Researcher: The target is the HicB-like antitoxin of toxin-antitoxin system domain-containing protein from the Patescibacteria group: MKYKNTLNKGSVRYIIFKENTTWYGVALEFNIVEEGDTPVEVMASLFEAIDGYVETARMLKTRPMPLNQIPDKEYRDLWTALEKNKTEKITQQKQIYSFGYNNPFKFRAPAFAS

The starting minibinder is: MSEEDKEIDVDYSYYLEKKRELVREGFSKKEASVIALYMALHIQDPNDKELDERAKEYLSPELFEKAKEEAKKIRKELL

Here is the predicted structure of the unmutated complex.
Amino acid sequence: MKYKNTLNKGSVRYIIFKENTTWYGVALEFNIVEEGDTPVEVMASLFEAIDGYVETARMLKTRPMPLNQIPDKEYRDLWTALEKNKTEKITQQKQIYSFGYNNPFKFRAPAFAS
Amino acid sequence: MSEEDKEIDVDYSYYLEKKRELVREGFSKKEASVIALYMALHIQDPNDKELDERAKEYLSPELFEKAKEEAKKIRKELL
């Protein structure tokens, strides 16, 4: 298996940031982008979308590629900058609320029958 | 590999937009997610018969056939 993420293990990189007047949440390996009025709402919405995406991929028993997408360059570059300098503002134009790893692949029994 | 990988982003964009559309039409989140992801994957690889069988476990025969036919139409328009 060459892919980082499978249906049963891995992690998803995320970034929650403000640009201009809008908050964004990005899940890099899934290319999910959420937006909203507050960072807490966006983070909650993003993590729900991450969970839902993995749940559906498990139901369909997808191949690994949909779980290991190449992120858009803007977000790859932002992640690299943040990882290199965890506590400093990377650009003057983006306010970072949170970034890190979300693990939607932990012990997940198929729950649809219950 | 970067040029080919951009087309994968288009596949996710379709999934999210289709899921939202289906939820607005009254499908459950679960049904909407299954239909949307199935269609996105079928557009990419229409010959994956295991995918068809998995989708049938969660969708009525009528819904499955409608999703499959719509995905075929979309793929034809993209080619």
């Amino acid at each position: 298996m060459k892919y980082k993420n499978t249906l049963n293990k891995g992690s998803v990189r995320y970034i929650i940031f403000k640009e201009n007047t809008t908050w964004y949440g990005v899940a890099l390996e899934f290319n999910i982008v959420e937006e909203g009025d507050t960072p807490v709402e966006v983070m909650a919405s993003l993590f729900e979308a991450i969970d839902g995406y993995v749940e559906t991929a498990r139901m369909l028993k997808t191949r690994p590629m949909p779980l290991n997408q190449i992120p858009d360059k803007e977000y790859r570059d932002l992640w690299t900058a943040l990882e290199k300098n965890k506590t400093e503002k990377i650009t003057q134009q983006k306010q970072i609320y949170s970034f890190g790893y979300n693990n939607p692949f932990k012990f997940r029994a198929p729950a649809f029958a219950s | 590999m970067s040029e080919e990988d951009k087309e994968i982003d288009v596949d996710y964009s379709y999934y999210l937009e289709k899921k939202r559309e289906l939820v607005r039409e009254g499908f459950s989140k679960k049904e909407a997610s299954v239909i949307a992801l199935y269609m996105a994957l079928h557009i990419q690889d229409p010959n994956d018969k295991e995918l068809d069988e998995r989708a049938k476990e969660y969708l009525s025969p009528e819904l499955f056939e409608k999703a499959k036919e719509e995905a075929k139409k979309i793929r034809k328009e993209l080619l």

Modeller: Every structure and binding outcome here is predicted, not measured.

Researcher: Binder Ala55, in helix 3, grazes target Leu60. In the model, does Ala55Leu tighten or loosen the complex?

Modeller: Neither; predicted binding is about the same. Leucine also just grazes Leu60, while the binder shifts and trades contacts elsewhere. The starting design remains the parent.

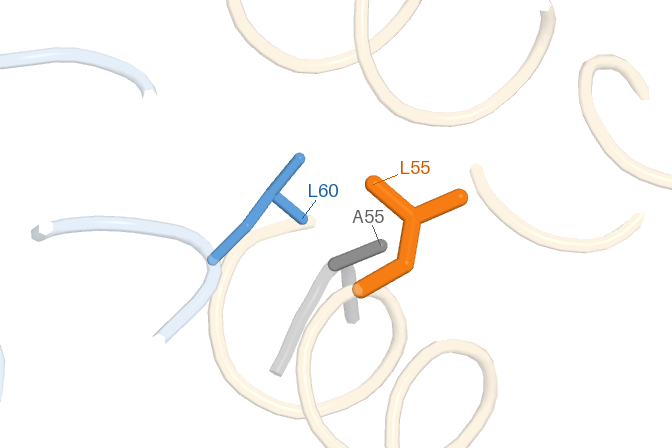
Ala55Leu beside target Leu60, with the old side chain gray, the new one orange and target residues blue. These views use one predicted model apiece and draw its polar contacts as dashes; the discussion ignores those that don't recur across predictions.

Researcher: Binder Lys19, in helix 1, has no steady target contact. True or false: Lys19Met changes predicted binding very little.

Modeller: False; it improves, and this becomes the parent. Methionine makes no steady contact either, so any effect seems indirect. Binder Leu16 now meets target Glu34, and binder Ser33 hydrogen-bonds to target Thr56.

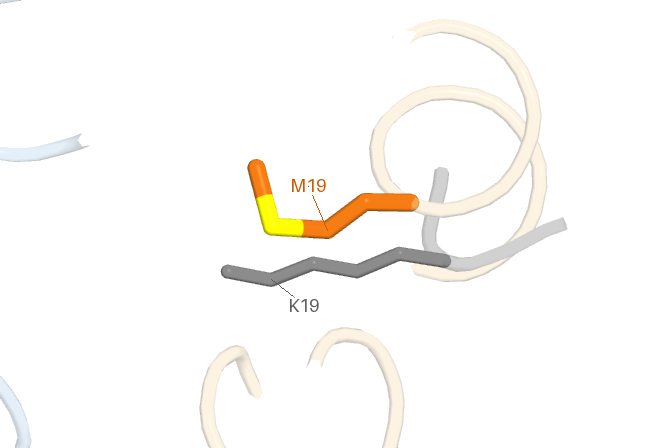
Lys19Met, with no target residue near enough to draw.

Researcher: Binder Leu37, in helix 2, lies against target Tyr53, Thr56, Ala57 and Leu60, while the binder's loop residue Asp45 brushes target Arg63. Describe the change in predicted affinity from Leu37Tyr with Asp45Trp.

Modeller: It falls sharply, and no reliable complex emerges. Both side chains grow, but this step cannot separate their effects.

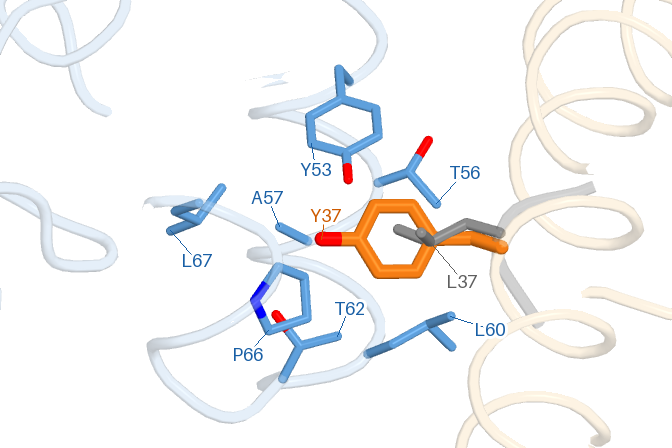
Leu37Tyr near target Tyr53, Thr56, Ala57 and Leu60.

Researcher: How's modelled binding affected by Leu37Tyr alone, at that same site?

Modeller: Negatively, though less than with the pair. Tyrosine keeps leucine's partners and hydrogen-bonds to target Thr62, but binder Ser33 loses its packing against target Thr56. The ring may be too bulky to let its neighbours settle.

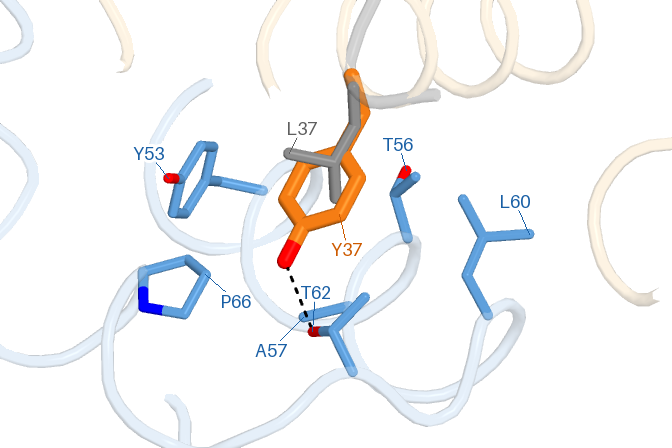
Leu37Tyr among target Tyr53, Thr56, Leu60 and Thr62.

Researcher: In helix 2, binder Ser33 hydrogen-bonds to target Thr56 and touches Phe112, and binder Val34 rests on target Met59. I'm curious whether Ser33Asn with Val34Phe leaves the target bound more firmly in the model.

Modeller: No, far less firmly, with no dependable placement. Larger side chains may crowd this close approach, though neither mutation can be blamed alone.

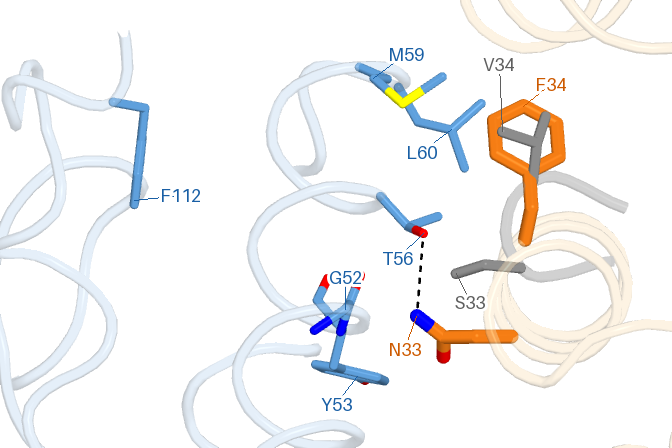
Ser33Asn and Val34Phe near target Thr56, Met59 and Phe112.

Researcher: Binder Leu51, in helix 3, contacts target Leu60. Does Leu51Ile, with Ser33Leu at the serine bonded to target Thr56, tighten or loosen the modelled complex?

Modeller: It loosens it greatly. Binder Leu33 touches target Gly52 and Thr56 but cannot supply the side-chain hydrogen bond, and Ile51 hardly reaches Leu60. Either loss could contribute.

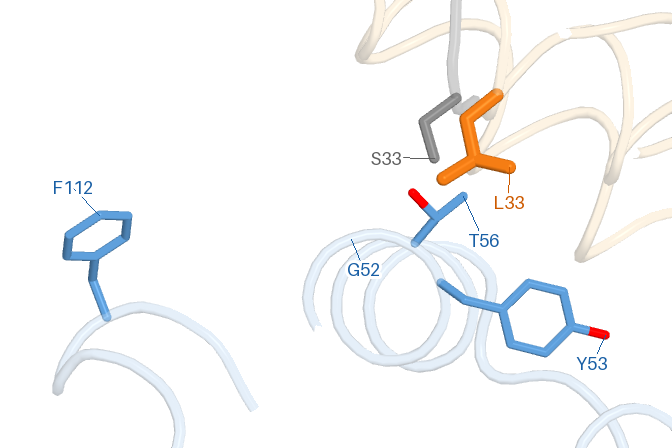
Ser33Leu near target Gly52, Tyr53, Thr56 and Phe112.

Researcher: Binder Leu41, in helix 2, sits on target Thr62 and Pro66, and binder Ala55 still skims target Leu60. True or false: Leu41Tyr with Ala55Val barely changes predicted binding.

Modeller: False; it deteriorates. Tyrosine keeps both partners and valine meets Leu60, but binder Val34 moves from target Met59 to Leu60. Added bulk may disturb the fit, though the responsible mutation is unclear.

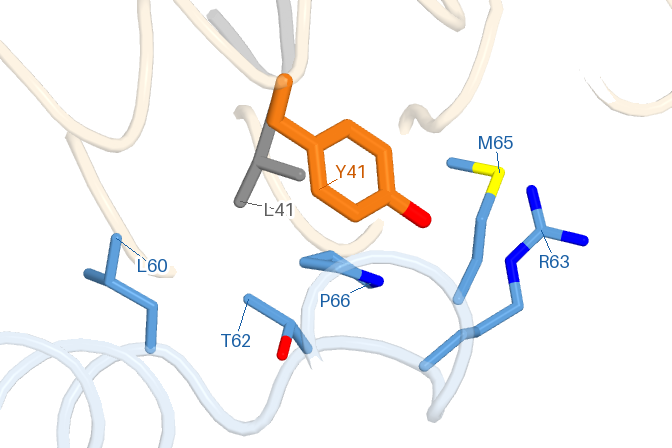
Leu41Tyr near target Leu60, Thr62 and Pro66.

Researcher: Describe the change in predicted affinity from Leu51Met, at the binder leucine touching target Leu60.

Modeller: It holds steady, so the parent stays. Methionine keeps Leu60 and reaches target Thr62, while binder Leu41 loses target Pro66. A flexible hydrophobic substitute seems tolerable here.

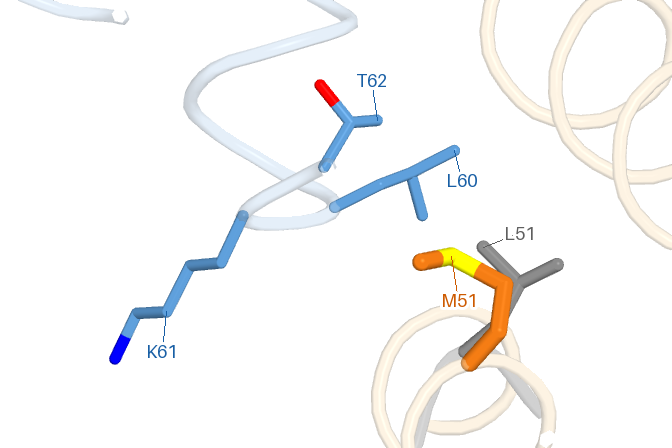
Leu51Met beside target Leu60, Lys61 and Thr62.

Researcher: Binder Lys30, in helix 2, touches target Met59. Binder Arg54, in helix 3, lies along target Leu60 and Lys61, close to the latter's positive charge. How's predicted binding affected by Lys30Phe with Arg54Trp?

Modeller: Very negatively; the binder finds no convincing position. Rigid rings may fit poorly where flexible, charged chains lie, but their effects are inseparable here.

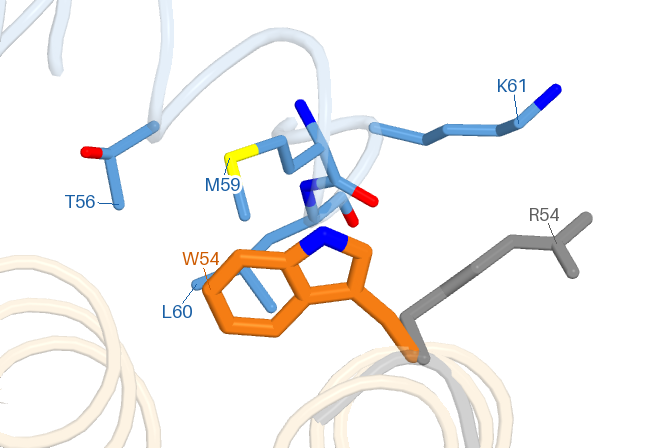
Arg54Trp, overlaid on the parent's pose, near target Met59, Leu60 and Lys61.

Researcher: I'd like to know whether Leu37Ile, at the binder leucine against target Tyr53, Thr56, Ala57 and Leu60, gives a firmer predicted hold.

Modeller: No, a much weaker one, with no trustworthy complex. Isoleucine is just as large and hydrophobic, but branches nearer the backbone. Given the tyrosine result too, this site probably needs leucine's shape.

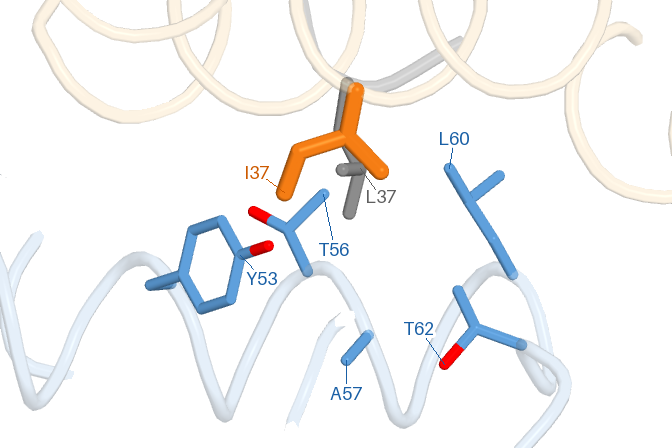
Leu37Ile among target Tyr53, Thr56, Ala57 and Leu60.

Researcher: Does Arg54Ile, replacing the binder arginine alongside target Leu60 and Lys61, tighten or loosen the modelled complex?

Modeller: It loosens it severely, leaving the placement uncertain. Removing a like charge looks helpful, yet both variants lacking this arginine fare badly. Its long, flexible chain or polar tip may matter more than the repulsion.

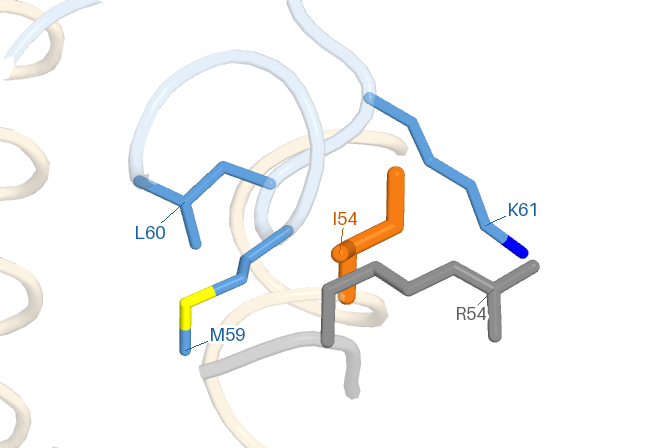
Arg54Ile near target Met59, Leu60 and Lys61.

Researcher: Binder Arg20, in helix 1, forms a salt bridge with target Glu34. True or false: Arg20Met has little effect on predicted binding.

Modeller: False; it deteriorates. Methionine makes no lasting target contact, and the lost charge pair is the likely cost.

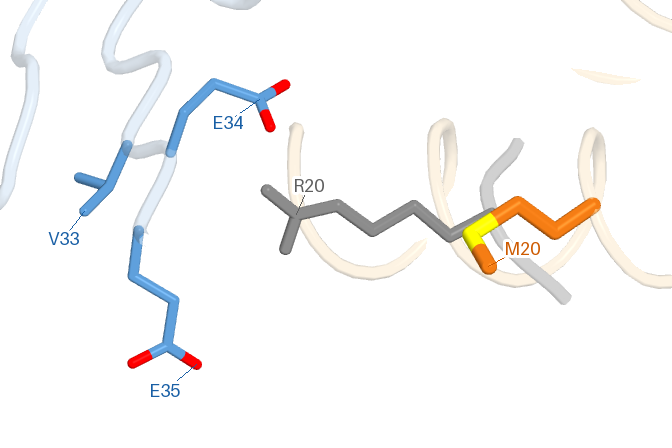
Arg20Met near target Val33, Glu34 and Glu35.

Researcher: Describe the change in predicted affinity from Leu41Ala, at the binder leucine resting on target Thr62 and Pro66.

Modeller: It falls. Alanine holds neither partner, probably because it is too short, and binder Leu16 also loses target Glu34.

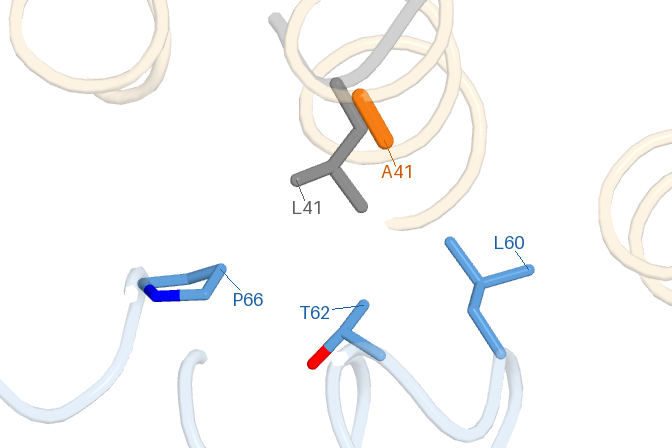
Leu41Ala near target Leu60, Thr62 and Pro66.

Researcher: Binder Tyr15, in helix 1, leans on target Tyr53. How's modelled binding affected by Tyr15Glu?

Modeller: Very negatively, and no credible arrangement remains. Glutamate presumably removes aromatic packing and puts a charge against a largely nonpolar surface.

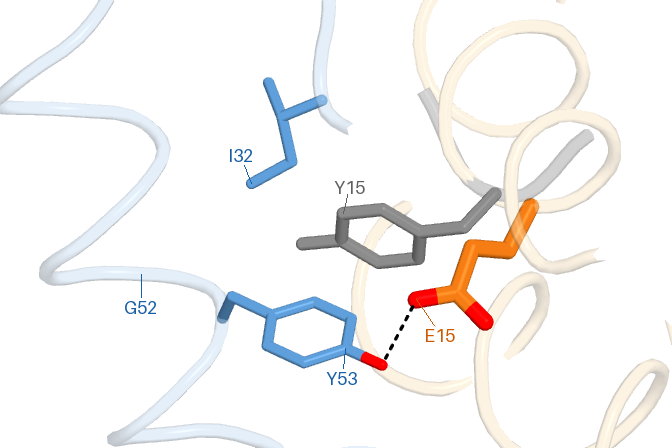
Tyr15Glu near target Ile32, Gly52 and Tyr53.

Researcher: In the binder's loops, Glu7 has no steady target contact and Asp45 only brushes target Arg63. I wonder whether Glu7Asp with Asp45Trp leaves the target more firmly bound in the model.

Modeller: Yes, more firmly, and both carry forward. Tryptophan spreads over target Arg63, Met65 and Pro66, while Asp7 stays out of contact. The broad ring plausibly helps, but the credit cannot be separated. Asp45Trp worsens the prediction alongside Leu37Tyr, so context seems to matter.

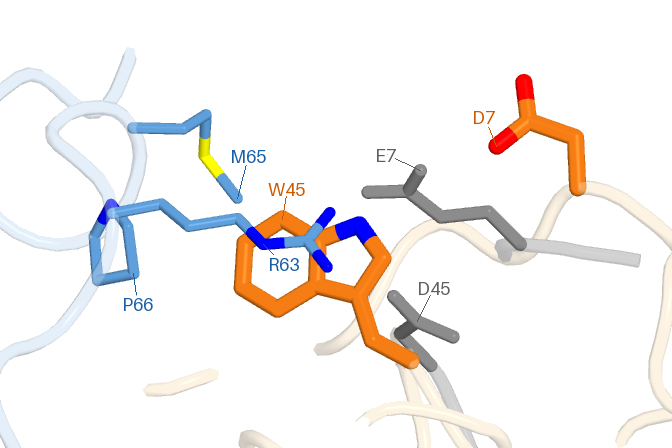
Asp45Trp and Glu7Asp, with target Arg63, Met65 and Pro66.

Researcher: Binder Leu16, in helix 1, touches target Glu34. Does Leu16Trp tighten or loosen the modelled complex?

Modeller: It tightens it, giving a new parent. Tryptophan contacts target Ile32, Glu34 and Ala49 and hydrogen-bonds to the backbone of target Val33. A wide ring with an NH donor seems suited to this strand, despite some packing lost at binder Lys30 and Leu41.

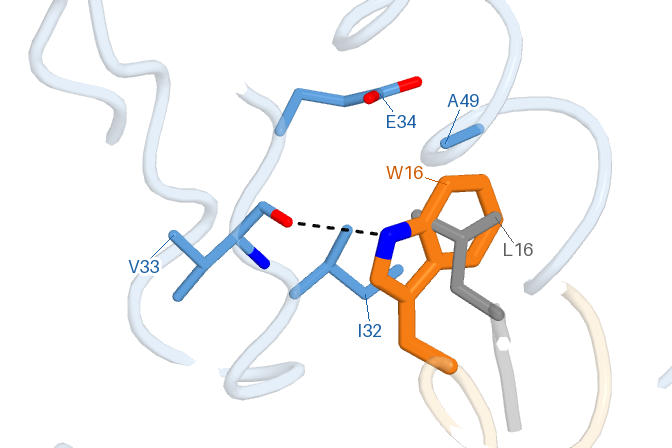
Leu16Trp with target Ile32, Val33, Glu34 and Ala49.

Researcher: Binder Lys29, in helix 2, forms a salt bridge with target Glu48 and touches Phe112. True or false: Lys29Leu leaves predicted binding nearly unchanged.

Modeller: False; it deteriorates. Leucine keeps neither contact, probably because it lacks lysine's charge and reach. The parent stays.

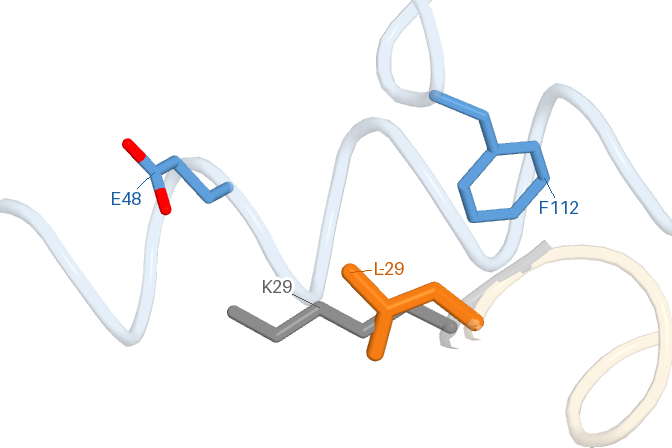
Lys29Leu near target Glu48 and Phe112.

Researcher: Which design is best overall?

Modeller: The one carrying Glu7Asp, Leu16Trp, Lys19Met and Asp45Trp. It is predicted to bind far better than the start, with a confidently modelled interface: MSEEDKDIDVDYSYYWEKMRELVREGFSKKEASVIALYMALHIQWPNDKELDERAKEYLSPELFEKAKEEAKKIRKELL

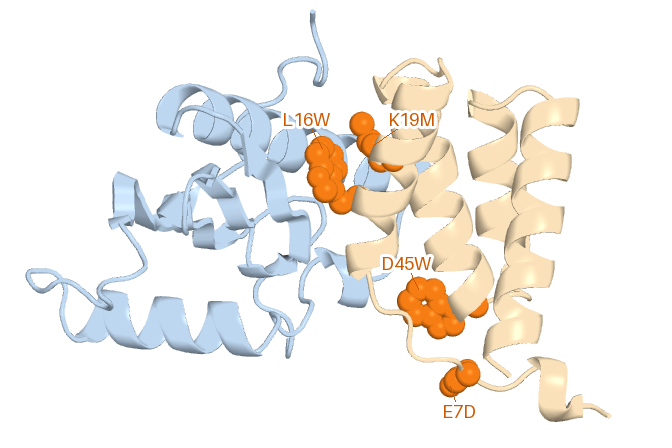
The final complex, with the target pale blue, the binder pale orange and the changed side chains as orange spheres.

Researcher: What does this target want from a binder?

Modeller: The predictions favor closely fitted packing along the target helix from Tyr53 to Leu60 and the loop after it. On the binder, that means aromatic Tyr15, leucine specifically at 37, a medium hydrophobic chain at 41, and leucine or methionine at 51. Small Ser33, hydrogen-bonded to target Thr56, and Val34 seem worth keeping, though their evidence comes from paired mutations.

Large rings suit the flanks: binder Trp16 against the target's Ile32 to Glu34 strand and, less certainly, binder Trp45 by target Arg63 and Pro66. Binder Met19 is also favored, and touches target Phe112 in the final model. Positive charges belong at binder positions 20 and 29, facing target Glu34 and Glu48.

The predictions argue against removing those salt bridges, reshaping binder position 37, shrinking 41, putting an acid at 15, or swapping Arg54 for a hydrophobic residue merely because a like charge is nearby.